User: The target is a type II toxin-antitoxin system MqsA family antitoxin from the Bacteroidota/Chlorobiota group, possibly just one domain: MMKKFEYCFLCSGVLVGQQVTKIQTWKGELVGIIENVPAWVCNQCGERYYDAPTLEKIDVLLSKREQPKKNLIVPAYEF

The starting antibody Fv is: VH: EVQLVQSGAEVKKPGESLKISCKGSGYTFTLYWIGWVRQMPGEGLEWLGIISPDGSRTKYSPSFQGQVTISVDKSINTAYLHWSSLKASDTAMYFCARAEFTFTDSGNMPIFSDPWGQGTLVTVSS VL: EIQMTQSPSTLSASVGDRVTITCRASQSIYDYLAWYQQKPGKAPKLLIYKASTLQSGVPSRFSASGSGTEFTLTISGLQPDDFATYYCQQSDSNTIAFGQGTKVEIK

Backbone model:
């Protein structure tokens, strides 16, 4: 069943359930991309909220040397 | 081991500035919100505010808005609480804690999960 | 802003007792309530969230119930480790508040 509307803690906008792509960085460097992450996204301010099980899974994915589904080649430029 | 380690006790005079720190380790720091909680001597807990994992968004308690600044340096997994001008009434124990959101049928609820920092005692006296 | 009131402020009990602590909200907060334990000189520890859900690692002698405006924390078979101060915490869509605390002391 779909969850009821929930309110953003930051701005009281409506949270909308959707899947997002999470870009993970460490000390300014890209360390991974996690696709299809379930999230609630505020329709007013864009803030993303993840529940505890989702955060736990992300942390496990990032902390273990698990086999990625795919690898991306990302160009890096000097300004 | 998942932990938050806070900077040491401070003794300051009114009008001085102060920045205390809260460093996370043993987990992916940029996944979790950080909250700050005050406890005046012999008193209960008071929420100061929370900051988003990347440091871009902050929500302050109305009682403390404009009185402190919360920030994050994600390159060193550290959250900060900063006063530009301390008052004697700022004397208290200050805790940082990892914050999460739980979802109910009616909305979301932030909670201060484990870990909490060990606390930083700030004493402001003439 | 929602006011949270805990009762009693102080409670004297013996090891083995059943104790009950109450938290009341000035308006409905649904199940947006958490309970924390704090020992002197230590950081608080989360016990209960969503009004009745036990945090991982918390002994089963702790239980909680309630919704709306009235919530209870119960310790069945009080242990020496349970003498501490207990706080409820509510949140609504834009703020967080703690109750004033309940100190559980040795009788």
């Amino acid at each position: 069943m779909m969850k009821k509307f929930e309110y953003c803690f930051l701005c009281s906008g409506v949270l909308v359930g959707q899947q997002v792509t999470k870009i993970q960085t460490w000390k300014g460097e890209l360390v991974g991309i996690i696709e299809n992450v379930p999230a609630w996204v505020c329709n007013q301010c864009g803030e993303r909220y993840y529940d505890a099980p989702t955060l736990e899974k992300i942390d496990v994915l990032l902390s273990k040397r698990e086999q990625p589904k795919k690898n991306l080649i990302v160009p890096a430029y000097e300004f | 081991e998942v932990q938050l380690v806070q900077s040491g006790a401070e003794v300051k005079k009114p009008g001085e500035s102060l920045k205390i720190s809260c460093k996370g380790s043993g987990y992916t720091f940029t996944l979790y919100w950080i909250g700050w909680v005050r406890q005046m001597p012999g008193e209960g807990l008071e929420w100061l505010g929370i900051i988003s994992p990347d440091g871009s968004r902050t929500k302050y308690s109305p009682s403390f808005q404009g009185q402190v600044t919360i920030s994050v340096d994600k390159s060193i997994n550290t959250a900060y609480l900063h006063w530009s001008s301390l008052k004697a009434s700022d004397t208290a124990m200050y805790f940082c804690a990892r914050a999460e959101f739980t979802f109910t049928d009616s909305g979301n609820m932030p909670i201060f999960s484990d870990p909490w920092g060990q606390g930083t005692l700030v004493t402001v006296s003439s | 802003e929602i006011q949270m009131t805990q009762s009693p402020s102080t409670l004297s009990a013996s090891v083995g007792d059943r104790v009950t602590i109450t938290c009341r909200a000035s308006q409905s907060i649904y199940d947006y309530l958490a309970w924390y334990q704090q020992k002197p000189g230590k950081a608080p520890k989360l016990l209960i969230y969503k009004a009745s859900t036990l945090q991982s690692g918390v002994p089963s002698r702790f239980s909680a119930s309630g919704s709306g405006t009235e919530f209870t924390l119960t310790i069945s078979g009080l242990q020496p480790d349970d003498f501490a101060t207990y706080y409820c915490q509510q949140s609504d869509s834009n703020t967080i508040a703690f109750g004033q605390g309940t100190k559980v002391e040795i009788k």

How does it sit?

Reply: Every structure here, and every gain, loss or lack of change, is a computed estimate rather than a measurement. Numbering is sequential along each chain; antibody residues carry HC (heavy) or LC (light), and unlabelled ones are the target's.

Phe9, on a target loop, is surrounded by HC Trp47, HC Ile50, HC Lys59, HC Phe101, HC Pro110 and LC Ile96. CDR-H2 forms a salt bridge to Glu47, CDR-H3 lies against Trp40 and Tyr49, and CDR-H1 meets the helix bearing Leu55, Ile58 and Asp59.

User: What does the first round, HC Ile50Met/LC Ser93Trp, do?

Reply: It is predicted to be severely damaging. HC Ile50 rests against Phe9, while LC Ser93 grazes the same loop. The variant has no reliable pose; crowding around Phe9 is plausible, but either edit could be responsible.

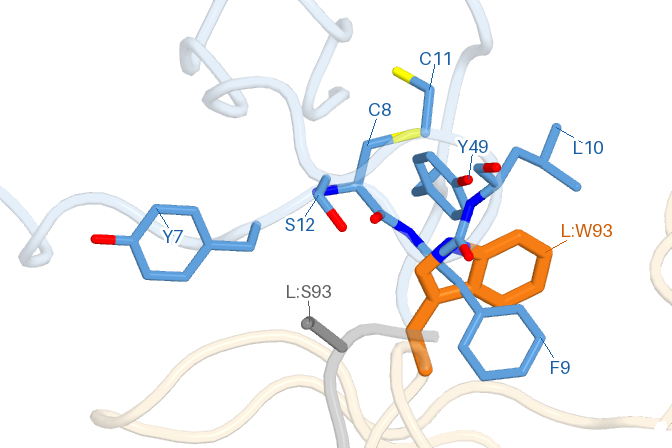
LC Ser93Trp overlaid on the earlier pose near Tyr7, Phe9 and Ser12, with the old side chain gray, the new orange and the target blue. In every panel, a dashed line is a polar contact in that particular model; the discussion ignores those that don't recur across predictions.

User: And HC Leu31Thr?

Reply: This is predicted to be damaging. In CDR-H1, the leucine touches Lys22, Ile58 and Asp59. Threonine's placement is uncertain, but being shorter and more polar, it probably covers that patch less well.

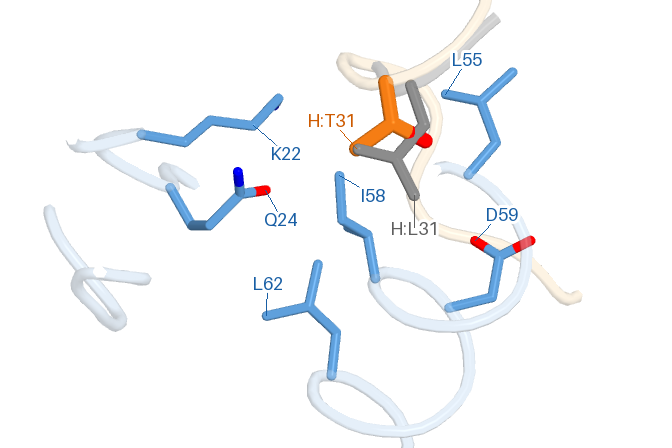
HC Leu31Thr with Lys22, Ile58 and Asp59.

User: What about HC Phe103Trp/LC Asn94Asp?

Reply: The pair is predicted to be damaging. HC Phe103 lies against Glu6, Trp40, Tyr49 and Asp51; LC Asn94 brushes Phe9 and Ser12. With no dependable pose, the larger ring and the added charge both remain suspects.

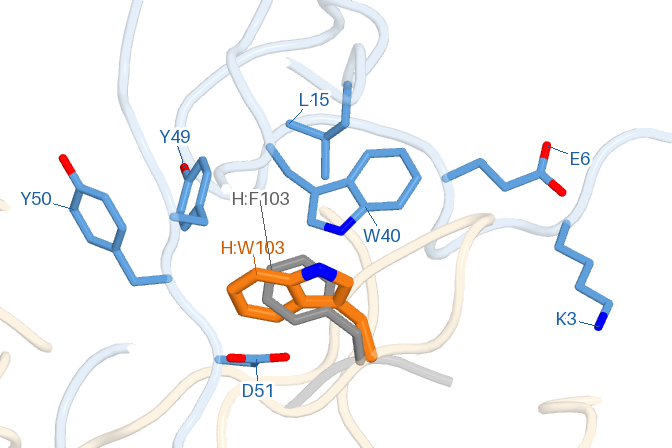
HC Phe103Trp with Glu6, Trp40, Tyr49 and Asp51.

User: How does LC Asp92Tyr/LC Ser93Asn fare?

Reply: It is predicted to be damaging. Both original CDR-L3 residues only skim the Phe9 loop, and the variant cannot be placed confidently, so contacts leave this unexplained.

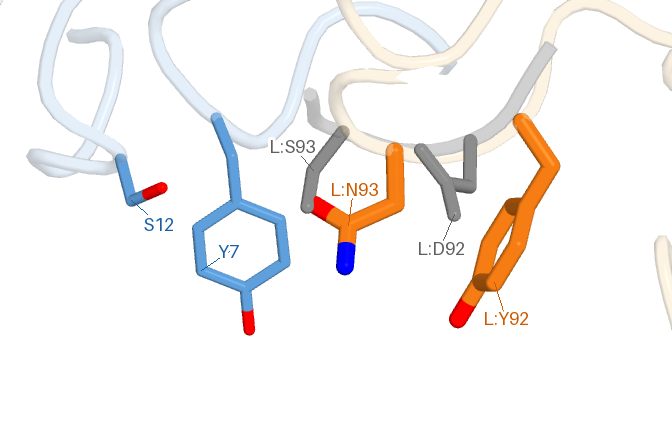
LC Asp92Tyr/LC Ser93Asn with Tyr7 and Ser12.

User: And HC Lys59Met/HC Pro110Gly?

Reply: Together they are predicted to be heavily damaging. Both original residues touch Phe9, and the lysine also hydrogen-bonds to Leu10's backbone. The new pose is unclear, but methionine cannot donate that bond, and glycine may loosen CDR-H3.

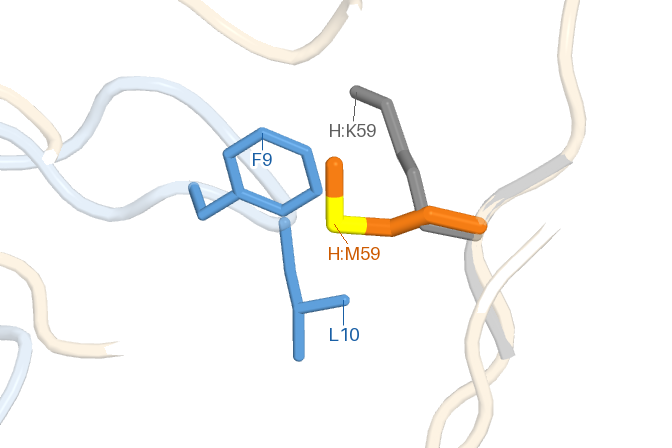
HC Lys59Met overlaid on the earlier pose beside Phe9 and Leu10.

User: What happens with HC Ile50Glu/HC Phe103Arg?

Reply: That is predicted to be highly damaging. Charges replace hydrophobic side chains facing Phe9 and the Trp40/Tyr49 patch. No trustworthy pose emerges, though burying either charge would probably be costly.

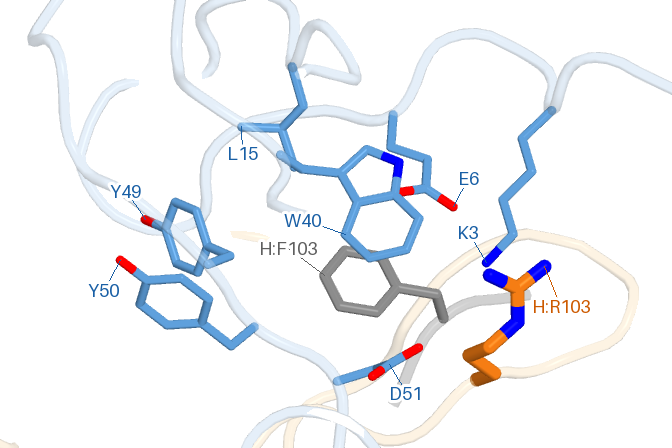
HC Phe103Arg overlaid on the earlier pose near Trp40, Tyr49 and Asp51.

User: What about HC Thr104Ala?

Reply: It is predicted to be advantageous and becomes the running best. Threonine grazes Glu6, whereas alanine makes no lasting contact. Nearby, HC Phe103 gains Tyr50 and HC Asn108 gains Leu15, although HC Thr30 loses its hydrogen bond to Gln24 and HC Leu31 leaves Lys22. The benefit may come indirectly, from CDR-H3 settling differently.

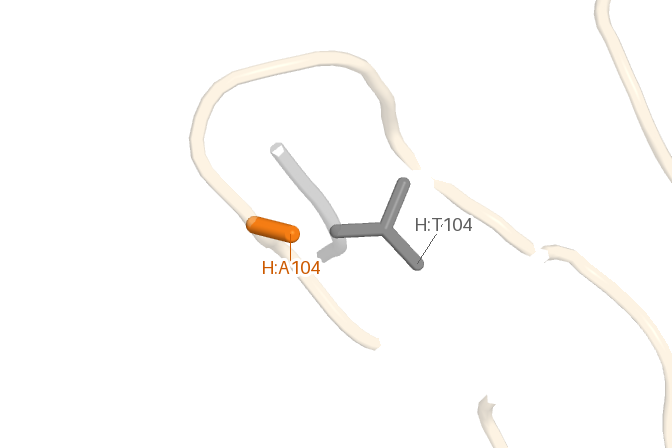
HC Thr104Ala, with no target residue close enough to draw.

User: On that background, HC Trp33Ile/HC Ser106Tyr?

Reply: This is predicted to be very damaging. HC Trp33 spans Leu10, Glu47 and Tyr49, while HC Ser106 skims the target's N-terminal stretch. The variant's position is unresolved; losing the ring or adding bulk to CDR-H3 might explain the drop.

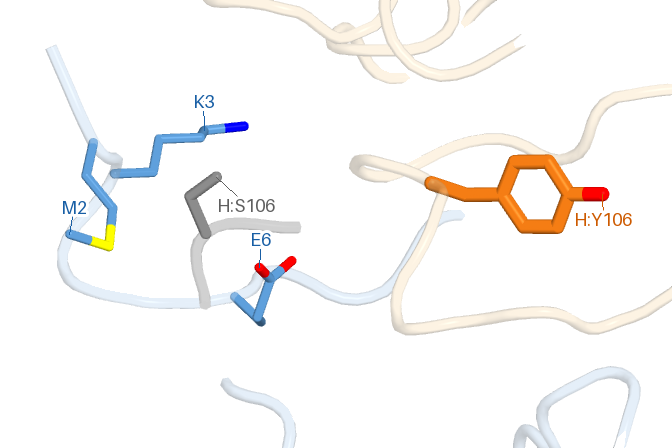
HC Ser106Tyr overlaid on the earlier pose near Met2, Lys3 and Glu6.

User: And HC Ala104Lys/LC Asp92Tyr?

Reply: The combination is predicted to be strongly damaging. Neither original residue keeps a target contact, and the variant lacks a credible pose, so contacts offer no explanation. LC Asp92Tyr has now appeared in two setbacks, though never alone.

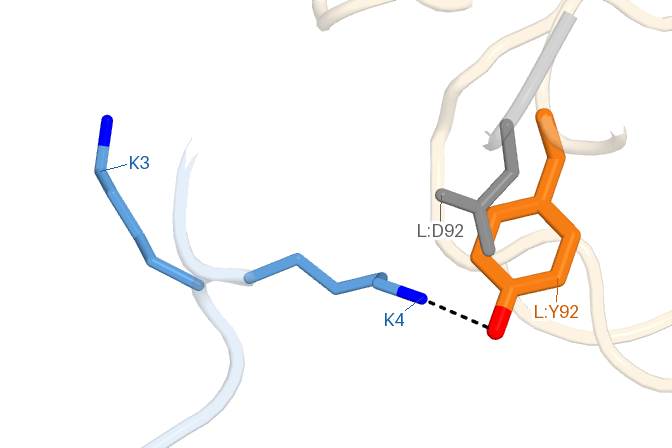
LC Asp92Tyr with Lys3 and Lys4.

User: How about HC Trp33Phe/HC Asn108Ile?

Reply: These edits are predicted to be advantageous, and both enter the running best. The smaller ring keeps Leu10, Glu47 and Tyr49. Isoleucine gives up a backbone hydrogen bond with Glu6 but retains Leu15 and adds Tyr49, while HC Leu31 regains Lys22. Better hydrophobic coverage is a plausible reason, though neither edit is isolated.

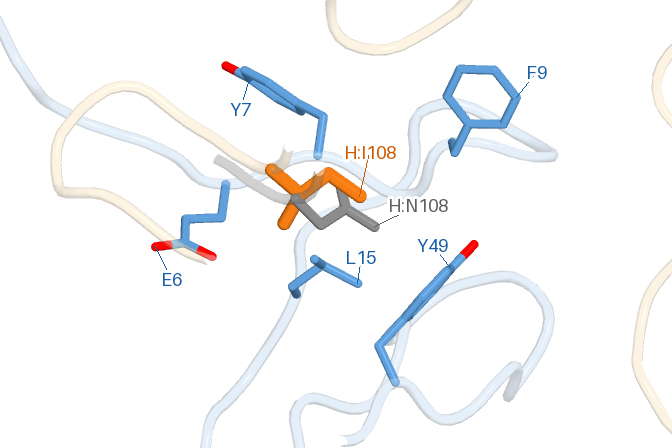
HC Asn108Ile with Glu6, Leu15 and Tyr49.

User: What does HC Ser106Glu/HC Ile108Glu do?

Reply: It is predicted to be severely damaging. HC Glu106 loses serine's faint touch on Phe5. HC Glu108 hydrogen-bonds to Phe9's backbone but abandons Leu15 and Tyr49. The bond seemingly cannot offset the lost packing or the extra negative charge.

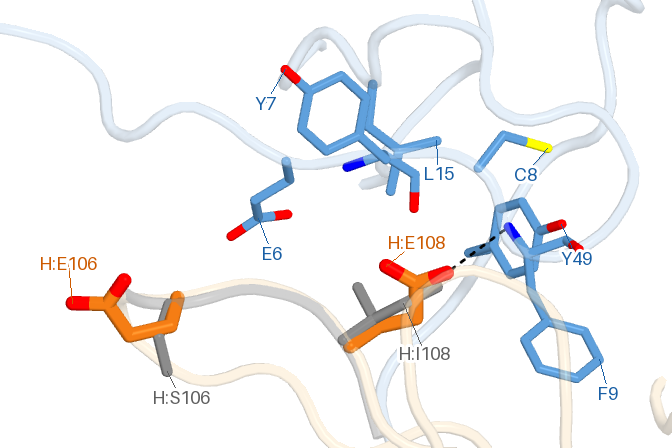
HC Ser106Glu/HC Ile108Glu with Phe9, Leu15 and Tyr49.

User: And HC Tyr32Val/HC Ser52Arg?

Reply: This round is predicted to be damaging. Arginine turns a marginal contact with Glu47 into a salt bridge, but valine scarcely reaches Leu55, which tyrosine covers. HC Phe33 also loses Tyr49, and HC Arg57 its bond to Cys45's backbone. Those losses apparently outweigh the bridge.

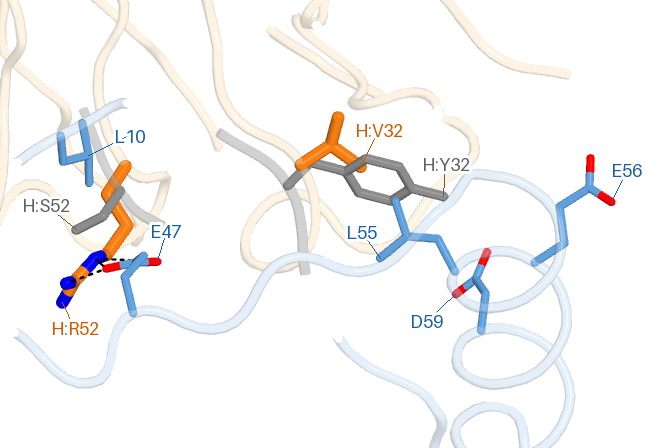
HC Tyr32Val/HC Ser52Arg with Leu10, Glu47 and Leu55.

User: What about HC Tyr27Ser?

Reply: It is predicted to be damaging. Tyrosine only brushes Asp59; serine gains a backbone hydrogen bond with Gln24, and HC Ile108 picks up Glu6. However, HC Thr28 trades its hydrogen bonds with Asp59 for simple contact, and HC Leu31 leaves Asp59. The tyrosine may help hold CDR-H1 in shape.

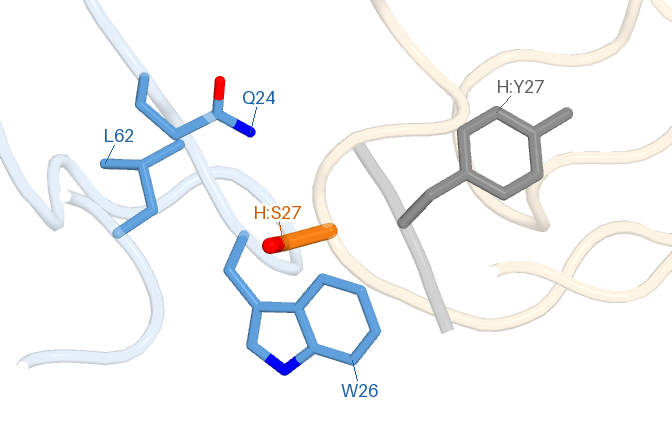
HC Tyr27Ser near Gln24, Trp26 and Leu62, with the old binder overlaid on the new pose.

User: And LC Ser93Asn/LC Thr95Gln?

Reply: The pair is predicted to be tolerated, essentially neutral, so the running best stands. LC Asn93 loses serine's slight contacts, and LC Gln95 grazes Phe9 as threonine does. Between them, LC Asn94 gains contact with Phe9 and a hydrogen bond to Ser12, without net benefit.

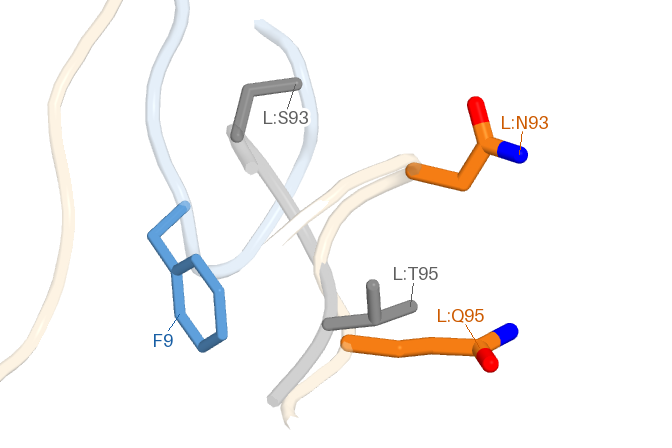
LC Ser93Asn/LC Thr95Gln near Phe9, with the old binder overlaid on the new pose.

User: How does HC Thr28Glu/HC Pro53Ala fare?

Reply: It is predicted to be damaging. Glutamate touches Leu62 but forfeits threonine's hydrogen bonds with Asp59, perhaps through charge repulsion. Alanine loses proline's light contact with Glu47. HC Leu31 shifts from Asp59 to Leu55 and LC Asn94 bonds to Ser12, but HC Phe33 loses Leu10 and Tyr49. Either edit could contribute.

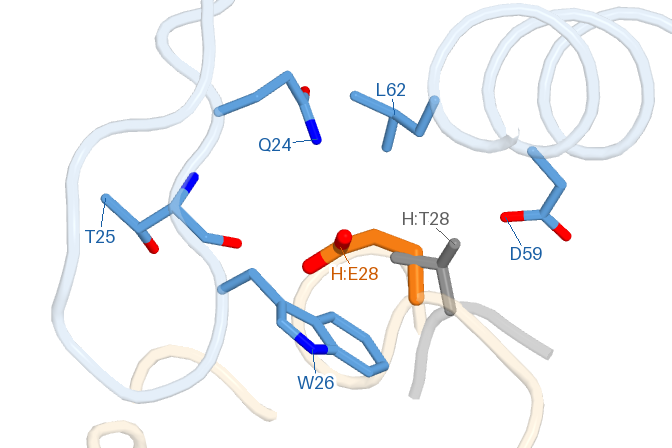
HC Thr28Glu with Gln24, Asp59 and Leu62.

User: And HC Gly55Ser/HC Thr102Ile?

Reply: This is predicted to be advantageous, and both edits are kept. Serine supplies a hydrogen bond to Glu47 that glycine lacks; HC position 102 has no stable target contact before or after. HC Tyr32 now bonds to Asp59, HC Thr28 reaches Leu62, and HC Leu31 moves from Asp59 to Leu55. The serine's bond may help, but an indirect contribution from isoleucine remains possible.

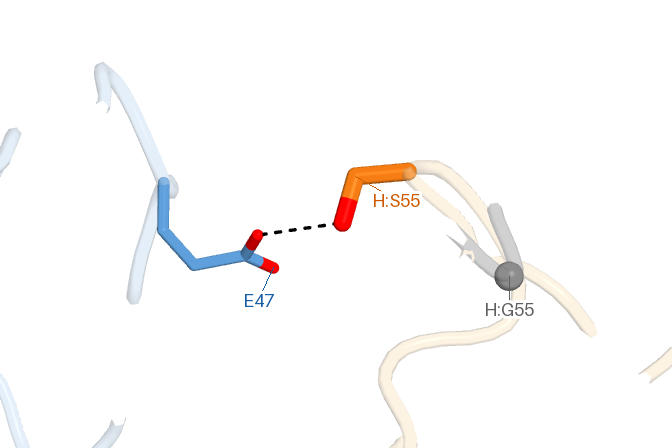
HC Gly55Ser beside Glu47, with the old binder overlaid on the new pose.

User: Which design is best overall?

Reply: The one carrying HC Trp33Phe/HC Gly55Ser/HC Thr102Ile/HC Thr104Ala/HC Asn108Ile. It is predicted to be far better than the start, with moderate confidence in its interface.

Its sequence is: VH: EVQLVQSGAEVKKPGESLKISCKGSGYTFTLYFIGWVRQMPGEGLEWLGIISPDSSRTKYSPSFQGQVTISVDKSINTAYLHWSSLKASDTAMYFCARAEFIFADSGIMPIFSDPWGQGTLVTVSS VL: EIQMTQSPSTLSASVGDRVTITCRASQSIYDYLAWYQQKPGKAPKLLIYKASTLQSGVPSRFSASGSGTEFTLTISGLQPDDFATYYCQQSDSNTIAFGQGTKVEIK

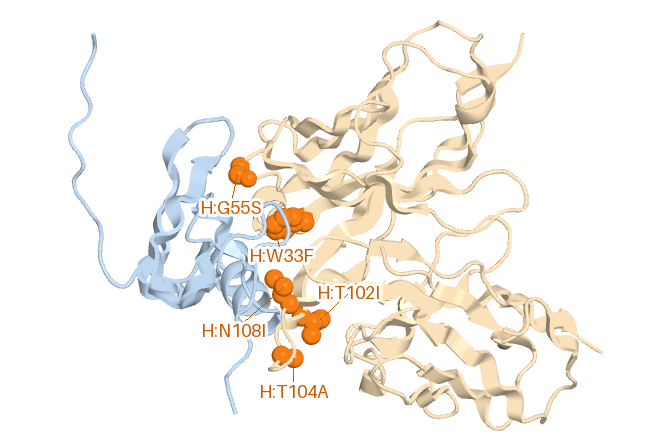
The final complex, with the target pale blue, the binder pale orange and the changed side chains as orange spheres.

User: What does this target want from a binder?

Reply: The predictions favor a nonpolar enclosure for Phe9, built from HC Trp47, HC Ile50, HC Phe101, HC Pro110 and LC Ile96, with HC Lys59 bonding to the target loop's backbone. Around Tyr49, they favor aromatic rings at HC 33 and HC 103 and a hydrophobic side chain at HC 108 that also reaches Leu15. Glu47 suits HC Arg57 plus small hydrogen-bond donors at HC 52 and HC 55. The helix suits HC Leu31 against Leu55 and Ile58, with HC Thr28 and HC Tyr32 bonding to Asp59.

They also favor a small residue at HC 104 and keeping HC Tyr27, despite little direct contact. They disfavor shortening HC Leu31 and, less certainly because those edits come in pairs, putting charges on hydrophobic patches, adding bulk to CDR-L3, or gaining a polar bond at the expense of existing packing.